Designing a minibinder against a Knr4/Smi1-like domain-containing protein

The starting design is a helical minibinder of 89 residues, and its target is a Knr4/Smi1-like domain-containing protein from Bacteroidota.

Target sequence: MIDITEFKENLGLAEIPVELEKLIYFQNNISSYENYSQGFGVTIDDKLGLKSWSEDKNFLARLFPIAQANGSGSFYTIWNDGTDKALNQMPIVVFGDEDGVHIVAENILQLLHLLTYDTEISIEFDTVYFYRDEDDYEESEDLHEYLKWMAGDYHLSQIEEPDELIKTAQDKYKEPFEQWFGQYFGY

Starting design: MSKEERRKIKRRKRRLKHMVEKFEEYVEENKESDSELVNEFRELLEVLRETYDEVKDLSLEEFAEKLDDESRKSLVKNYVDLMRRKMKQ

Structure prediction before any mutation:
Amino acid sequence: MIDITEFKENLGLAEIPVELEKLIYFQNNISSYENYSQGFGVTIDDKLGLKSWSEDKNFLARLFPIAQANGSGSFYTIWNDGTDKALNQMPIVVFGDEDGVHIVAENILQLLHLLTYDTEISIEFDTVYFYRDEDDYEESEDLHEYLKWMAGDYHLSQIEEPDELIKTAQDKYKEPFEQWFGQYFGY
Amino acid sequence: MSKEERRKIKRRKRRLKHMVEKFEEYVEENKESDSELVNEFRELLEVLRETYDEVKDLSLEEFAEKLDDESRKSLVKNYVDLMRRKMKQ
């Protein structure tokens, strides 16, 4: 059960996107952690994942970790790219548990759309993608409740080409993200 | 083993295969080079191929026993280090 007040405090935010408030409500009251999209759930992590990458205050101040991306410790975060925009319009980055940091969505709503694919995101050093072994796939228990919510509130159907959504977000944000991120890691 | 652990092992096996394929591509593209970096790729590629060949046809349980977590992390780290050096050239 995610406490929204605690969630905001851990991010240092007075307010969070309405899309994220509704997702927390959905996870708490309609479904549960990892039960509506494979390997995914909203988390409160005290920025511990980010701190293992860098403890620089300027690095940490631009990143807002919101969710587990897979069962191995990879996580999604909102990235403030330094432009003047609302929090719900800021891009989403995934941090891989064994290196690999990638833009995956242009905003929180696009992340919610990716979740309709119901498959753990695959993260490698130089690429990020979705792979589903159809012979071994079983739908998450609450996938259809999640799809009903997406259709009702956002008029979104189950995504057909999740990797194309990622590519579009990367076409827009990959270069500025790498320029910013590279300041801390010296590539 | 649990459903979650099976997925994790499948991802690790797929990653190892992709590491081999990525290095094979780079070494072939640079087959005429004798630079230090390309030679380091050739050396690690031989280790990656040998490792993958030993485990590729194993069951998921046998894979997890044969390629322990520390050995696997070491291979991934060595792969990432060389890929970073390639990007800087």
């Amino acid at each position: 059960m995610i406490d929204i007040t605690e969630f905001k405090e851990n991010l240092g935010l007075a307010e969070i996107p309405v899309e994220l408030e509704k997702l927390i409500y959905f996870q708490n009251n309609i479904s549960s952690y990892e039960n509506y999209s494979q390997g995914f759930g909203v988390t409160i992590d005290d920025k511990l994942g980010l701190k293992s990458w860098s403890e620089d205050k300027n690095f940490l101040a631009r990143l807002f970790p919101i969710a587990q991306a897979n069962g191995s410790g990879s996580f999604y975060t909102i990235w403030n790219d330094g432009t003047d925009k609302a929090l719900n319009q800021m891009p989403i980055v995934v941090f891989g548990d064994e290196d690999g940091v990638h833009i995956v969505a242009e905003n929180i709503l696009q992340l919610l759309h990716l979740l309709t694919y119901d498959t753990e995101i695959s993260i490698e050093f130089d690429t990020v993608y979705f792979y589903r072994d159809e012979d071994d796939y079983e739908e998450s228990e609450d996938l259809h409740e999640y799809l009903k919510w997406m259709a009702g509130d956002y008029h979104l159907s189950q995504i057909e080409e999740p990797d194309e959504l990622i590519k579009t977000a990367q076409d827009k944000y990959k270069e500025p993200f790498e320029q910013w991120f590279g300041q801390y890691f010296g590539y | 083993m649990s459903k979650e652990e099976r997925r994790k092992i499948k991802r690790r096996k797929r990653r190892l295969k992709h590491m081999v394929e990525k290095f094979e591509e780079y070494v072939e593209e640079n087959k005429e080079s004798d630079s230090e970096l390309v030679n380091e790729f050739r050396e690690l590629l031989e280790v990656l191929r040998e490792t993958y060949d030993e485990v590729k046809d194993l069951s998921l349980e046998e894979f997890a026993e044969k390629l322990d977590d520390e050995s696997r992390k070491s291979l991934v780290k060595n792969y990432v280090d060389l890929m970073r050096r390639k990007m800087k050239q």

The binder lays helices 1 and 4 against an acidic surface made mostly of loops. Basic side chains on helix 1 pair with the target's Glu98, Glu120, Asp126, Asp133, Asp136 and Glu138. On helix 4, Val80, Met83, Arg84 and Met87 gather around the target's Phe125, with Arg84 also forming a salt bridge to its Asp99. All structures and binding outcomes here are computed, and none is measured.

Trial 1. Problem: Binder Glu46, in helix 2, has no lasting contact with the target. What does E46P do? Solution: The predicted effect is strongly negative, and the starting design remains the running best. Pro46 makes no lasting contact either. Proline lacks the backbone NH that a helix needs for hydrogen bonding, so it probably disturbs the binder's own fold.

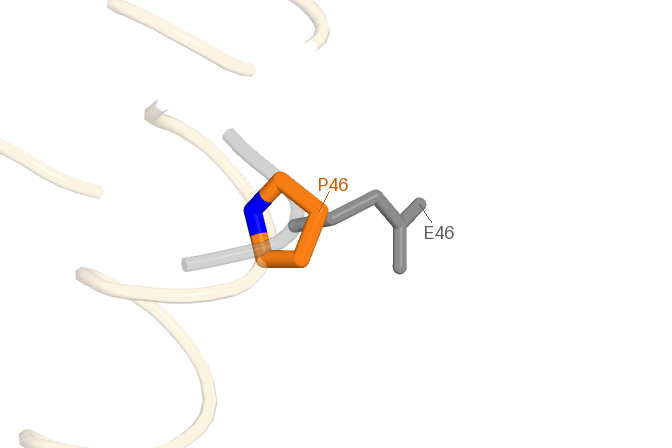
Close-up of E46P, with no target residue near enough to draw; in close-ups the old side chain is gray, the new one orange and target residues blue. Only one of the repeated predictions is pictured each time, with dashes for its possible hydrogen bonds; only those that persist from model to model count as bonds in the text.

Trial 2. Problem: In helix 1, Lys10 forms salt bridges with target Asp133 and Asp136, while Arg15 binds target Glu98 through both charge and a backbone hydrogen bond. How does K10L+R15F fare? Solution: Predicted binding is improved, and this becomes the running best. Leu10 only grazes Asp136, but Phe15 lies against target Glu98 and Glu124. Binder Tyr79 gains a hydrogen bond to target Asp126, while binder Val80 and Arg84 let go of target Asp99. A ring covering the glutamates' carbon chains may outweigh exposed salt bridges, though neither replacement can be credited alone.

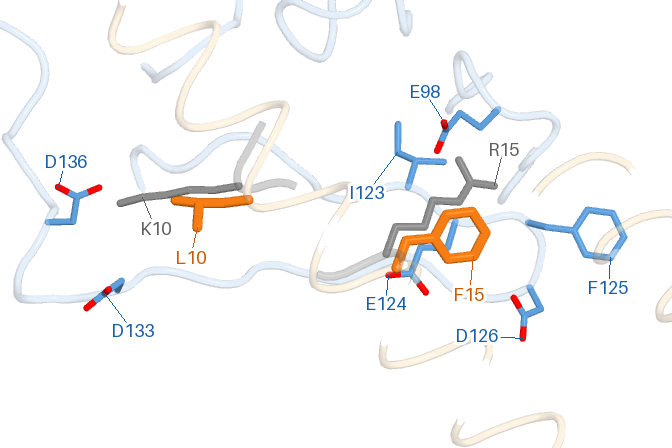
Close-up of K10L+R15F, with target residues including Glu98, Glu124, Asp133 and Asp136.

Trial 3. Problem: Binder Lys8 just brushes target Ser72, as Leu10 does target Asp136. What follows from K8R+L10I? Solution: The variant is less likely to bind, by the model, and is dropped. Arg8 still brushes Ser72, and Ile10 lightly meets target Tyr131 and Asp136. These contacts do not explain the loss, although isoleucine's branching near the backbone may suit a helix less well.

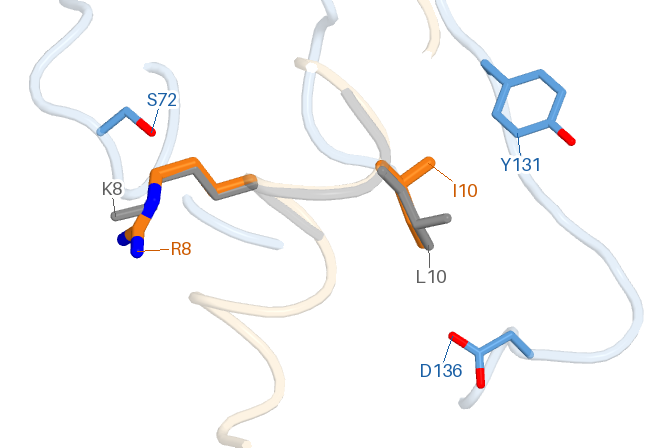
Close-up of K8R+L10I with target Ser72, Tyr131 and Asp136.

Trial 4. Problem: Binder Arg11 forms a salt bridge with target Glu120, hydrogen-bonds to Ser72 and rests against Asn70 and Ser122. What is the effect of R11Q? Solution: It is predicted to weaken binding greatly and is not kept. The binder shifts, placing Gln11 against target Trp53 and Phe125, and binder Arg7 also loses Glu120. Glutamine is shorter and uncharged, so it probably cannot anchor helix 1 at that carboxylate.

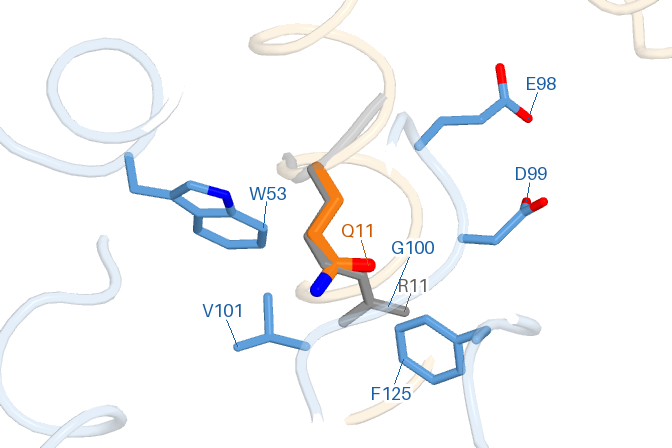
Overlay for R11Q, with target residues including Trp53 and Phe125.

Trial 5. Problem: Binder Phe15 lies against target Glu98 and Glu124. What does adding a hydroxyl, through F15Y, do? Solution: The replacement is predicted to be advantageous and joins the running best. Tyr15 stays against Glu124 and hydrogen-bonds to the backbone of target Phe125. Binder Val76 now meets Glu98, and binder His18 trades its hydrogen bond to Glu124 and its contact with target Tyr129 for target Asp126. Tyrosine likely suits this spot because it keeps the ring while satisfying a polar backbone group.

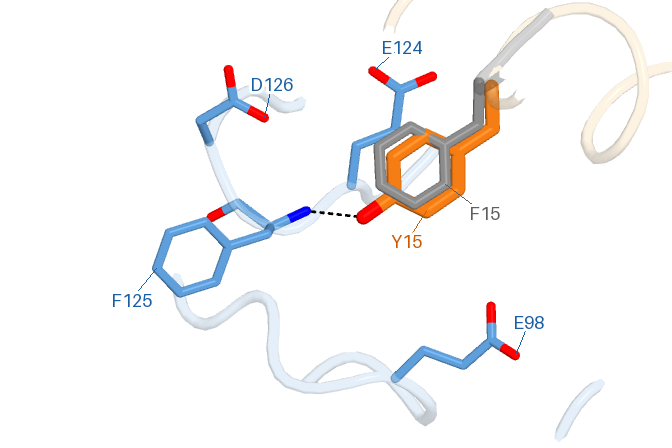
Close-up of F15Y with target Glu98, Glu124, Phe125 and Asp126.

Trial 6. Problem: Arg6, early in helix 1, lies against target Asp136 and forms a salt bridge with it. How does R6L fare? Solution: Predicted binding is sharply reduced, so Arg6 stays. The model cannot place the variant reliably. Leucine offers nothing to a carboxylate, and with Lys10 already gone, this end of the helix may depend on Arg6.

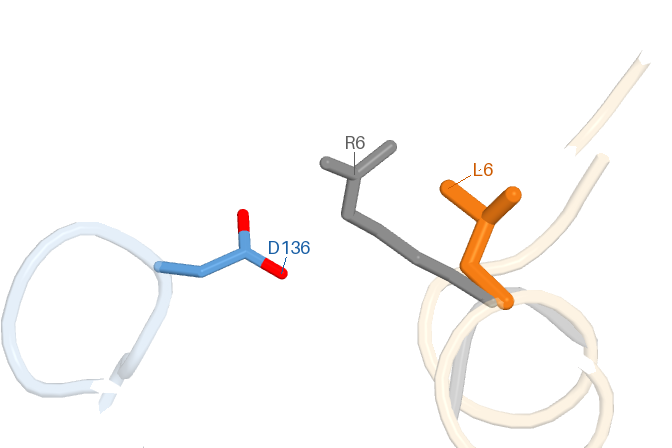
Overlay for R6L with target Asp136.

Trial 7. Problem: Binder Lys8 grazes target Ser72, and Tyr79 in helix 4 hydrogen-bonds to target Asp126. What comes of K8S+Y79N? Solution: The predicted effect is strongly negative, and both are discarded. No dependable arrangement of the complex emerges. Asparagine may be too short to reach Asp126, but Ser8 also removes a positive charge, and the effects cannot be separated.

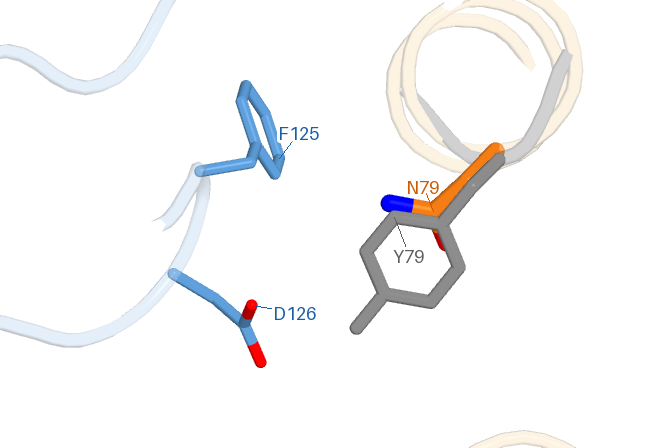
Overlay for Y79N with target Phe125 and Asp126.

Trial 8. Problem: Binder Arg11 engages target Ser72, Glu120 and Ser122, while Met87 rests against target Phe125 and Tyr187. What happens with R11Y+M87Y? Solution: This pair is far less likely to bind, by the model, and is set aside. Its position on the target is uncertain. Like Gln11, Tyr11 cannot form the salt bridge to Glu120, which may be enough to explain the loss. Tyr87's share is unknown.

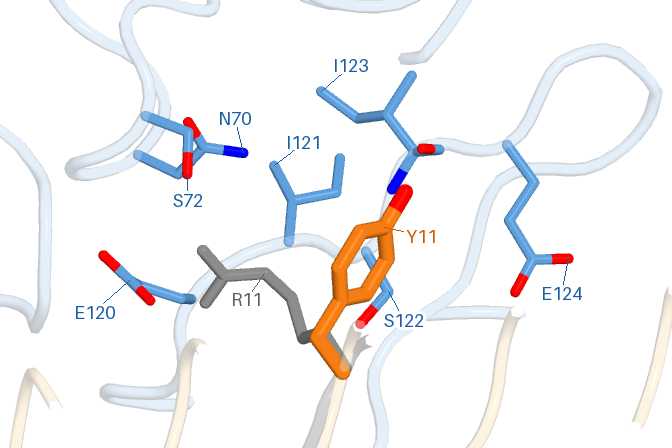
Overlay for R11Y, with target residues including Ser72, Glu120 and Ser122.

Trial 9. Problem: Binder Lys8 and Lys22 only skim target Ser72 and Asp126, respectively. What does K8N+K22L do? Solution: It is predicted to be very damaging, and both lysines stay. The binder moves, so that Asn8 hydrogen-bonds to target Asp99 and Leu22 meets target Asp46 and Leu48. Binder Arg7 loses target Glu120, and His18 loses Asp126. Even loosely engaged lysines may help orient a helix over an acidic surface.

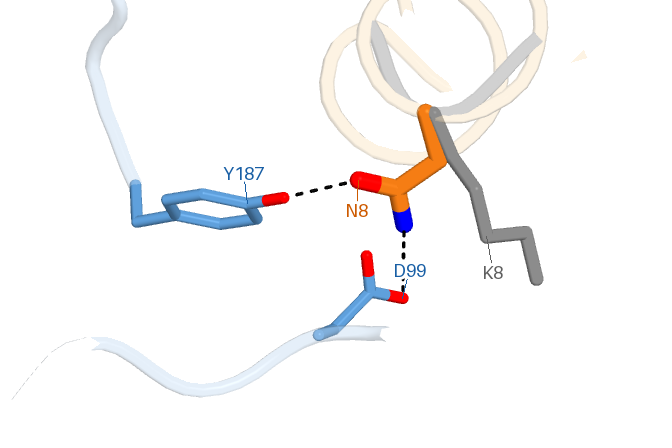
Overlay for K8N with target Asp99 and Tyr187.

Trial 10. Problem: Binder Arg12 has no persistent target contact, and Arg84 leans on target Phe125. How does R12H+R84K fare? Solution: The pair is predicted to strengthen binding and becomes the running best. His12 hydrogen-bonds to target Glu98. Lys84 keeps Phe125, adds target Tyr187 and restores the salt bridge to target Asp99. Binder His18 returns from target Asp126 to Glu124 and Tyr129, while Arg11 loses its hydrogen bond to target Ser72. Lysine's slim chain may fit between the rings while delivering its charge, but His12 could equally account for the gain.

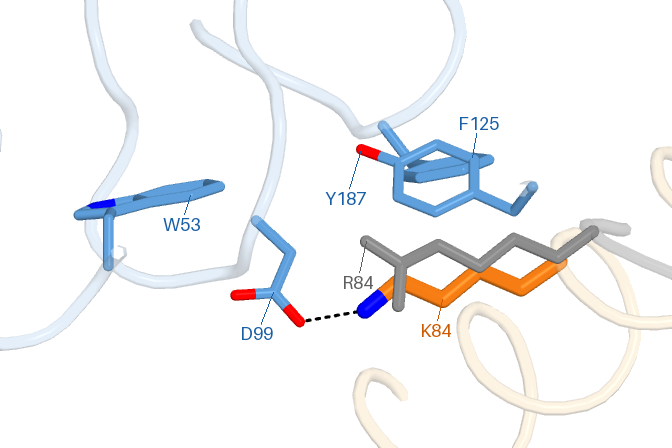
Close-up of R84K with target Trp53, Asp99, Phe125 and Tyr187.

Trial 11. Problem: Binder Arg6 pairs with target Asp136, and Met83 presses against target Phe125. What is the effect of R6F+M83L? Solution: Predicted binding is greatly reduced, and neither is kept. The model finds no convincing placement. Phe6, like Leu6, forfeits the salt bridge, so the result says little about Leu83.

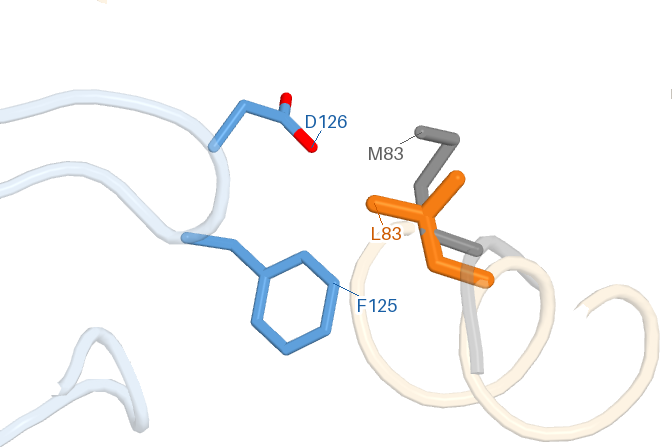
Overlay for M83L with target Phe125 and Asp126.

Trial 12. Problem: Binder Lys3 brushes target Glu138, and Lys88 lies along target Tyr187. What follows from K3E+K88R? Solution: The predicted effect is strongly negative, leaving the running best as it is. The binder slips: Glu3 has no lasting contact, Arg88 grazes target Tyr33 and Glu34, and binder Arg14 loses its hydrogen bonds to target Ser122 and Tyr129. Repulsion between Glu3 and the acidic surface is plausible, though Arg88 may contribute.

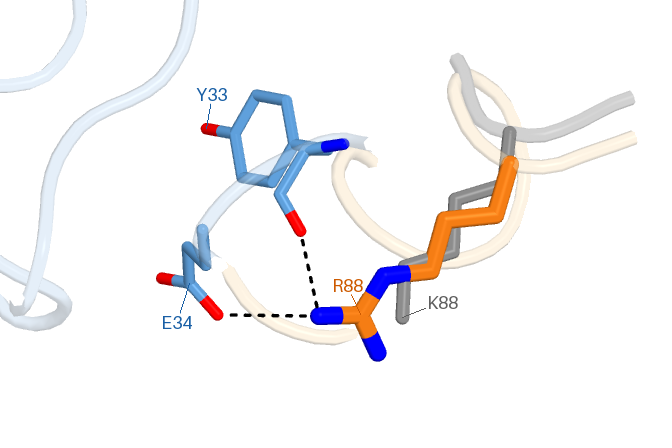
Overlay for K88R with target Tyr33 and Glu34.

Trial 13. Problem: Val38, in helix 2, makes no regular contact with the target, while binder Tyr79 hydrogen-bonds to target Asp126. What does V38A+Y79F do? Solution: It is predicted to weaken binding severely and is dropped. The binder shifts, and neither new residue holds the target. Binder Arg14 loses its hydrogen bonds to target Ser122 and Tyr129, as His18 does to target Glu124. The missing hydroxyl may be responsible, or Ala38 may loosen the binder's own packing.

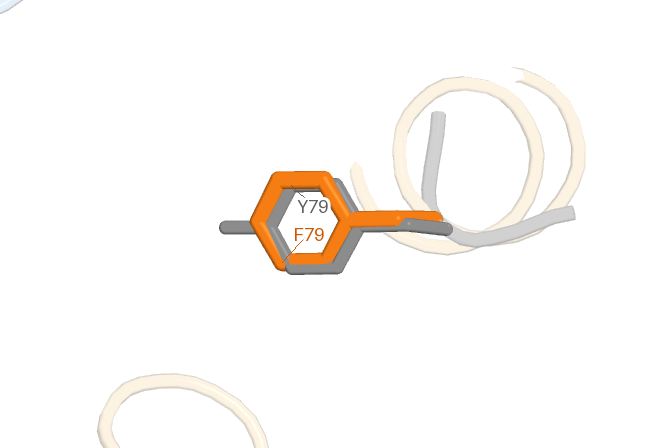
Overlay for Y79F, with no target residue near enough to draw.

Trial 14. Problem: Binder Tyr15 lies against target Glu124 and hydrogen-bonds to the Phe125 backbone, while Tyr79 bonds to target Asp126. How does Y15H+Y79H fare? Solution: Predicted binding is reduced, and both tyrosines stay. His15 keeps Glu124 and His79 grazes Phe125, but both hydrogen bonds vanish, as does that from binder His12 to target Glu98. Gains elsewhere, including a salt bridge from binder Arg72 to Glu98, do not compensate. Histidine probably lacks tyrosine's reach at one or both positions.

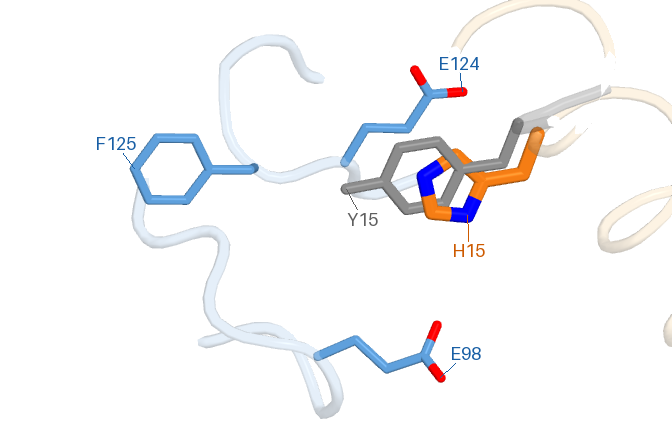
Close-up of Y15H with target Glu98, Glu124 and Phe125.

Trial 15. Problem: Binder Lys3 skims target Glu138, and Lys84 engages target Asp99, Phe125 and Tyr187. What comes of K3N+K84G? Solution: The variant is much less likely to bind, by the model, and is discarded. It sits in a different pose, with Asn3 making no lasting contact and Gly84 just reaching target Tyr33. Glycine removes both charge and packing and may destabilize helix 4, although Asn3 is not tested alone.

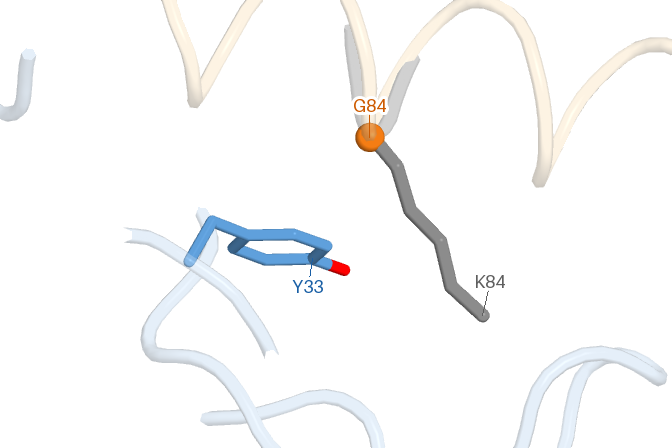
Overlay for K84G with target Tyr33.

Trial 16. Problem: Binder Lys84 pairs with target Asp99 while lying against Phe125 and Tyr187. What does K84Y do on its own? Solution: It is predicted to be highly damaging, so Lys84 stays. The model settles on no reliable pose. Aromatic neighbors are apparently not enough to make a ring welcome: tyrosine cannot supply the charge and may crowd the site.

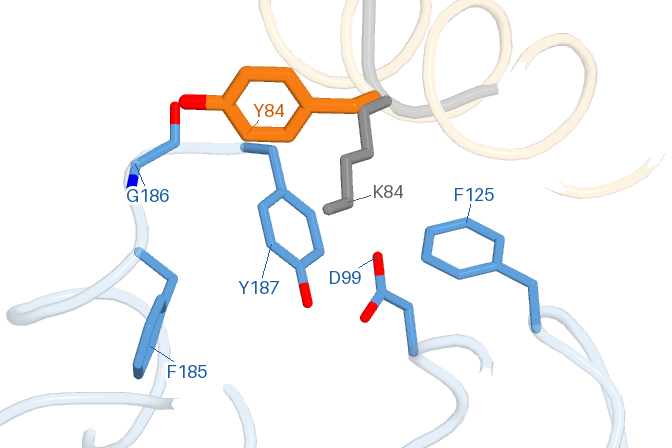
Overlay for K84Y, with target residues including Asp99, Phe125 and Tyr187.

Trial 17. Problem: Val76, in helix 4, rests against target Glu98. What is the effect of V76Y? Solution: The predicted effect is negative, and valine is retained. Tyr76 keeps Glu98 and hydrogen-bonds to the backbone of target Phe125. Binder Tyr15 switches from that backbone to target Ile123's, Tyr79 loses target Asp126, and His18 loses target Tyr129, though Arg11 regains target Ser72. The new ring seems to compete with neighbors that were already well placed.

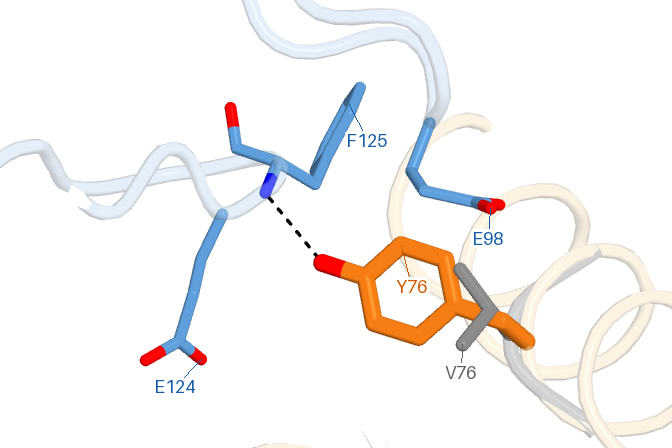
Close-up of V76Y with target Glu98, Glu124 and Phe125.

Trial 18. Problem: Binder Arg7 lies against target Glu120 in a salt bridge, and Met83 contacts target Phe125. How does R7K+M83K fare? Solution: Predicted binding is greatly reduced, and the pair is not kept. The complex cannot be modelled with confidence. Lys7 keeps the charge but lacks arginine's broad hydrogen-bonding head, while Lys83 puts a charge into a nonpolar contact. Either could be the cause.

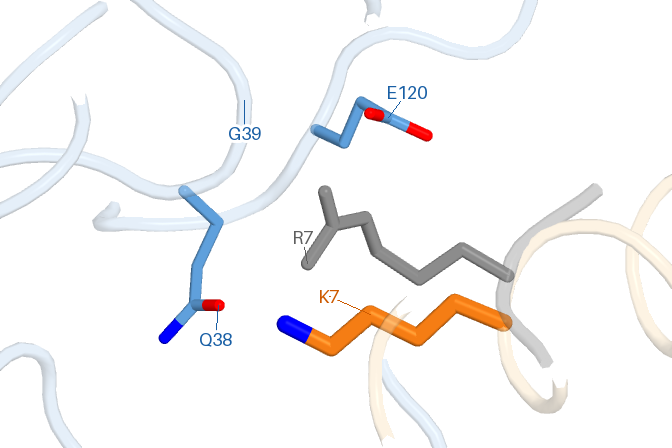
Overlay for R7K with target Gln38, Gly39 and Glu120.

The overall best is the design from trial 10, carrying K10L+R12H+R15Y+R84K. It is far more likely to bind than the starting design, by the model, and its interface is predicted with confidence.

Final design: MSKEERRKILRHKRYLKHMVEKFEEYVEENKESDSELVNEFRELLEVLRETYDEVKDLSLEEFAEKLDDESRKSLVKNYVDLMKRKMKQ

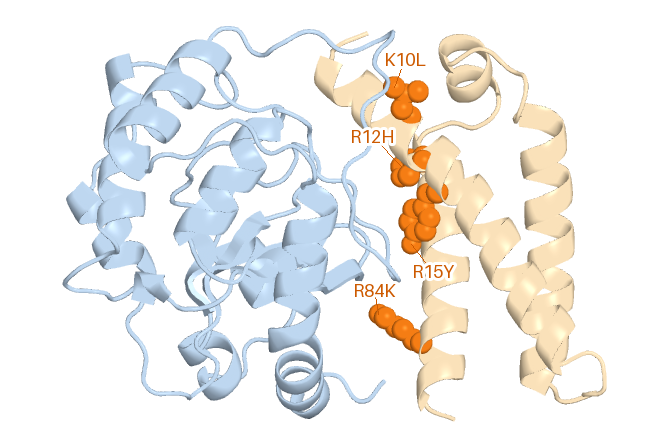
The final complex, with the target pale blue, the binder pale orange and the side chains that differ from the start as orange spheres.

On helix 1, the predictions favor arginine at binder position 6, facing target Asp136, and at position 11, facing target Glu120 alongside binder Arg7. They prefer tyrosine to phenylalanine at position 15, where it covers target Glu124 and reaches the Phe125 backbone. Binder Arg14 and His18, never replaced, hold the target's Ser122, Glu124, Tyr129 and Tyr131. Leu10 and His12 arrive only in pairs, so their individual worth is uncertain.

On helix 4, the predictions favor a long, flexible, positive side chain at position 84, reaching target Asp99 beside Phe125 and Tyr187. The binder's nonpolar Val80, Met83 and Met87 cover Phe125, and its Lys88 lies along Tyr187. Binder Tyr79 supplies a hydroxyl to target Asp126 and appears worth keeping, though it is never replaced alone.

The predictions disfavor uncharged residues at binder positions 6 and 11, tyrosine at 76 or 84, and proline within helix 2. Paired trials also advise caution about removing or reversing the peripheral positive charges that face this acidic target.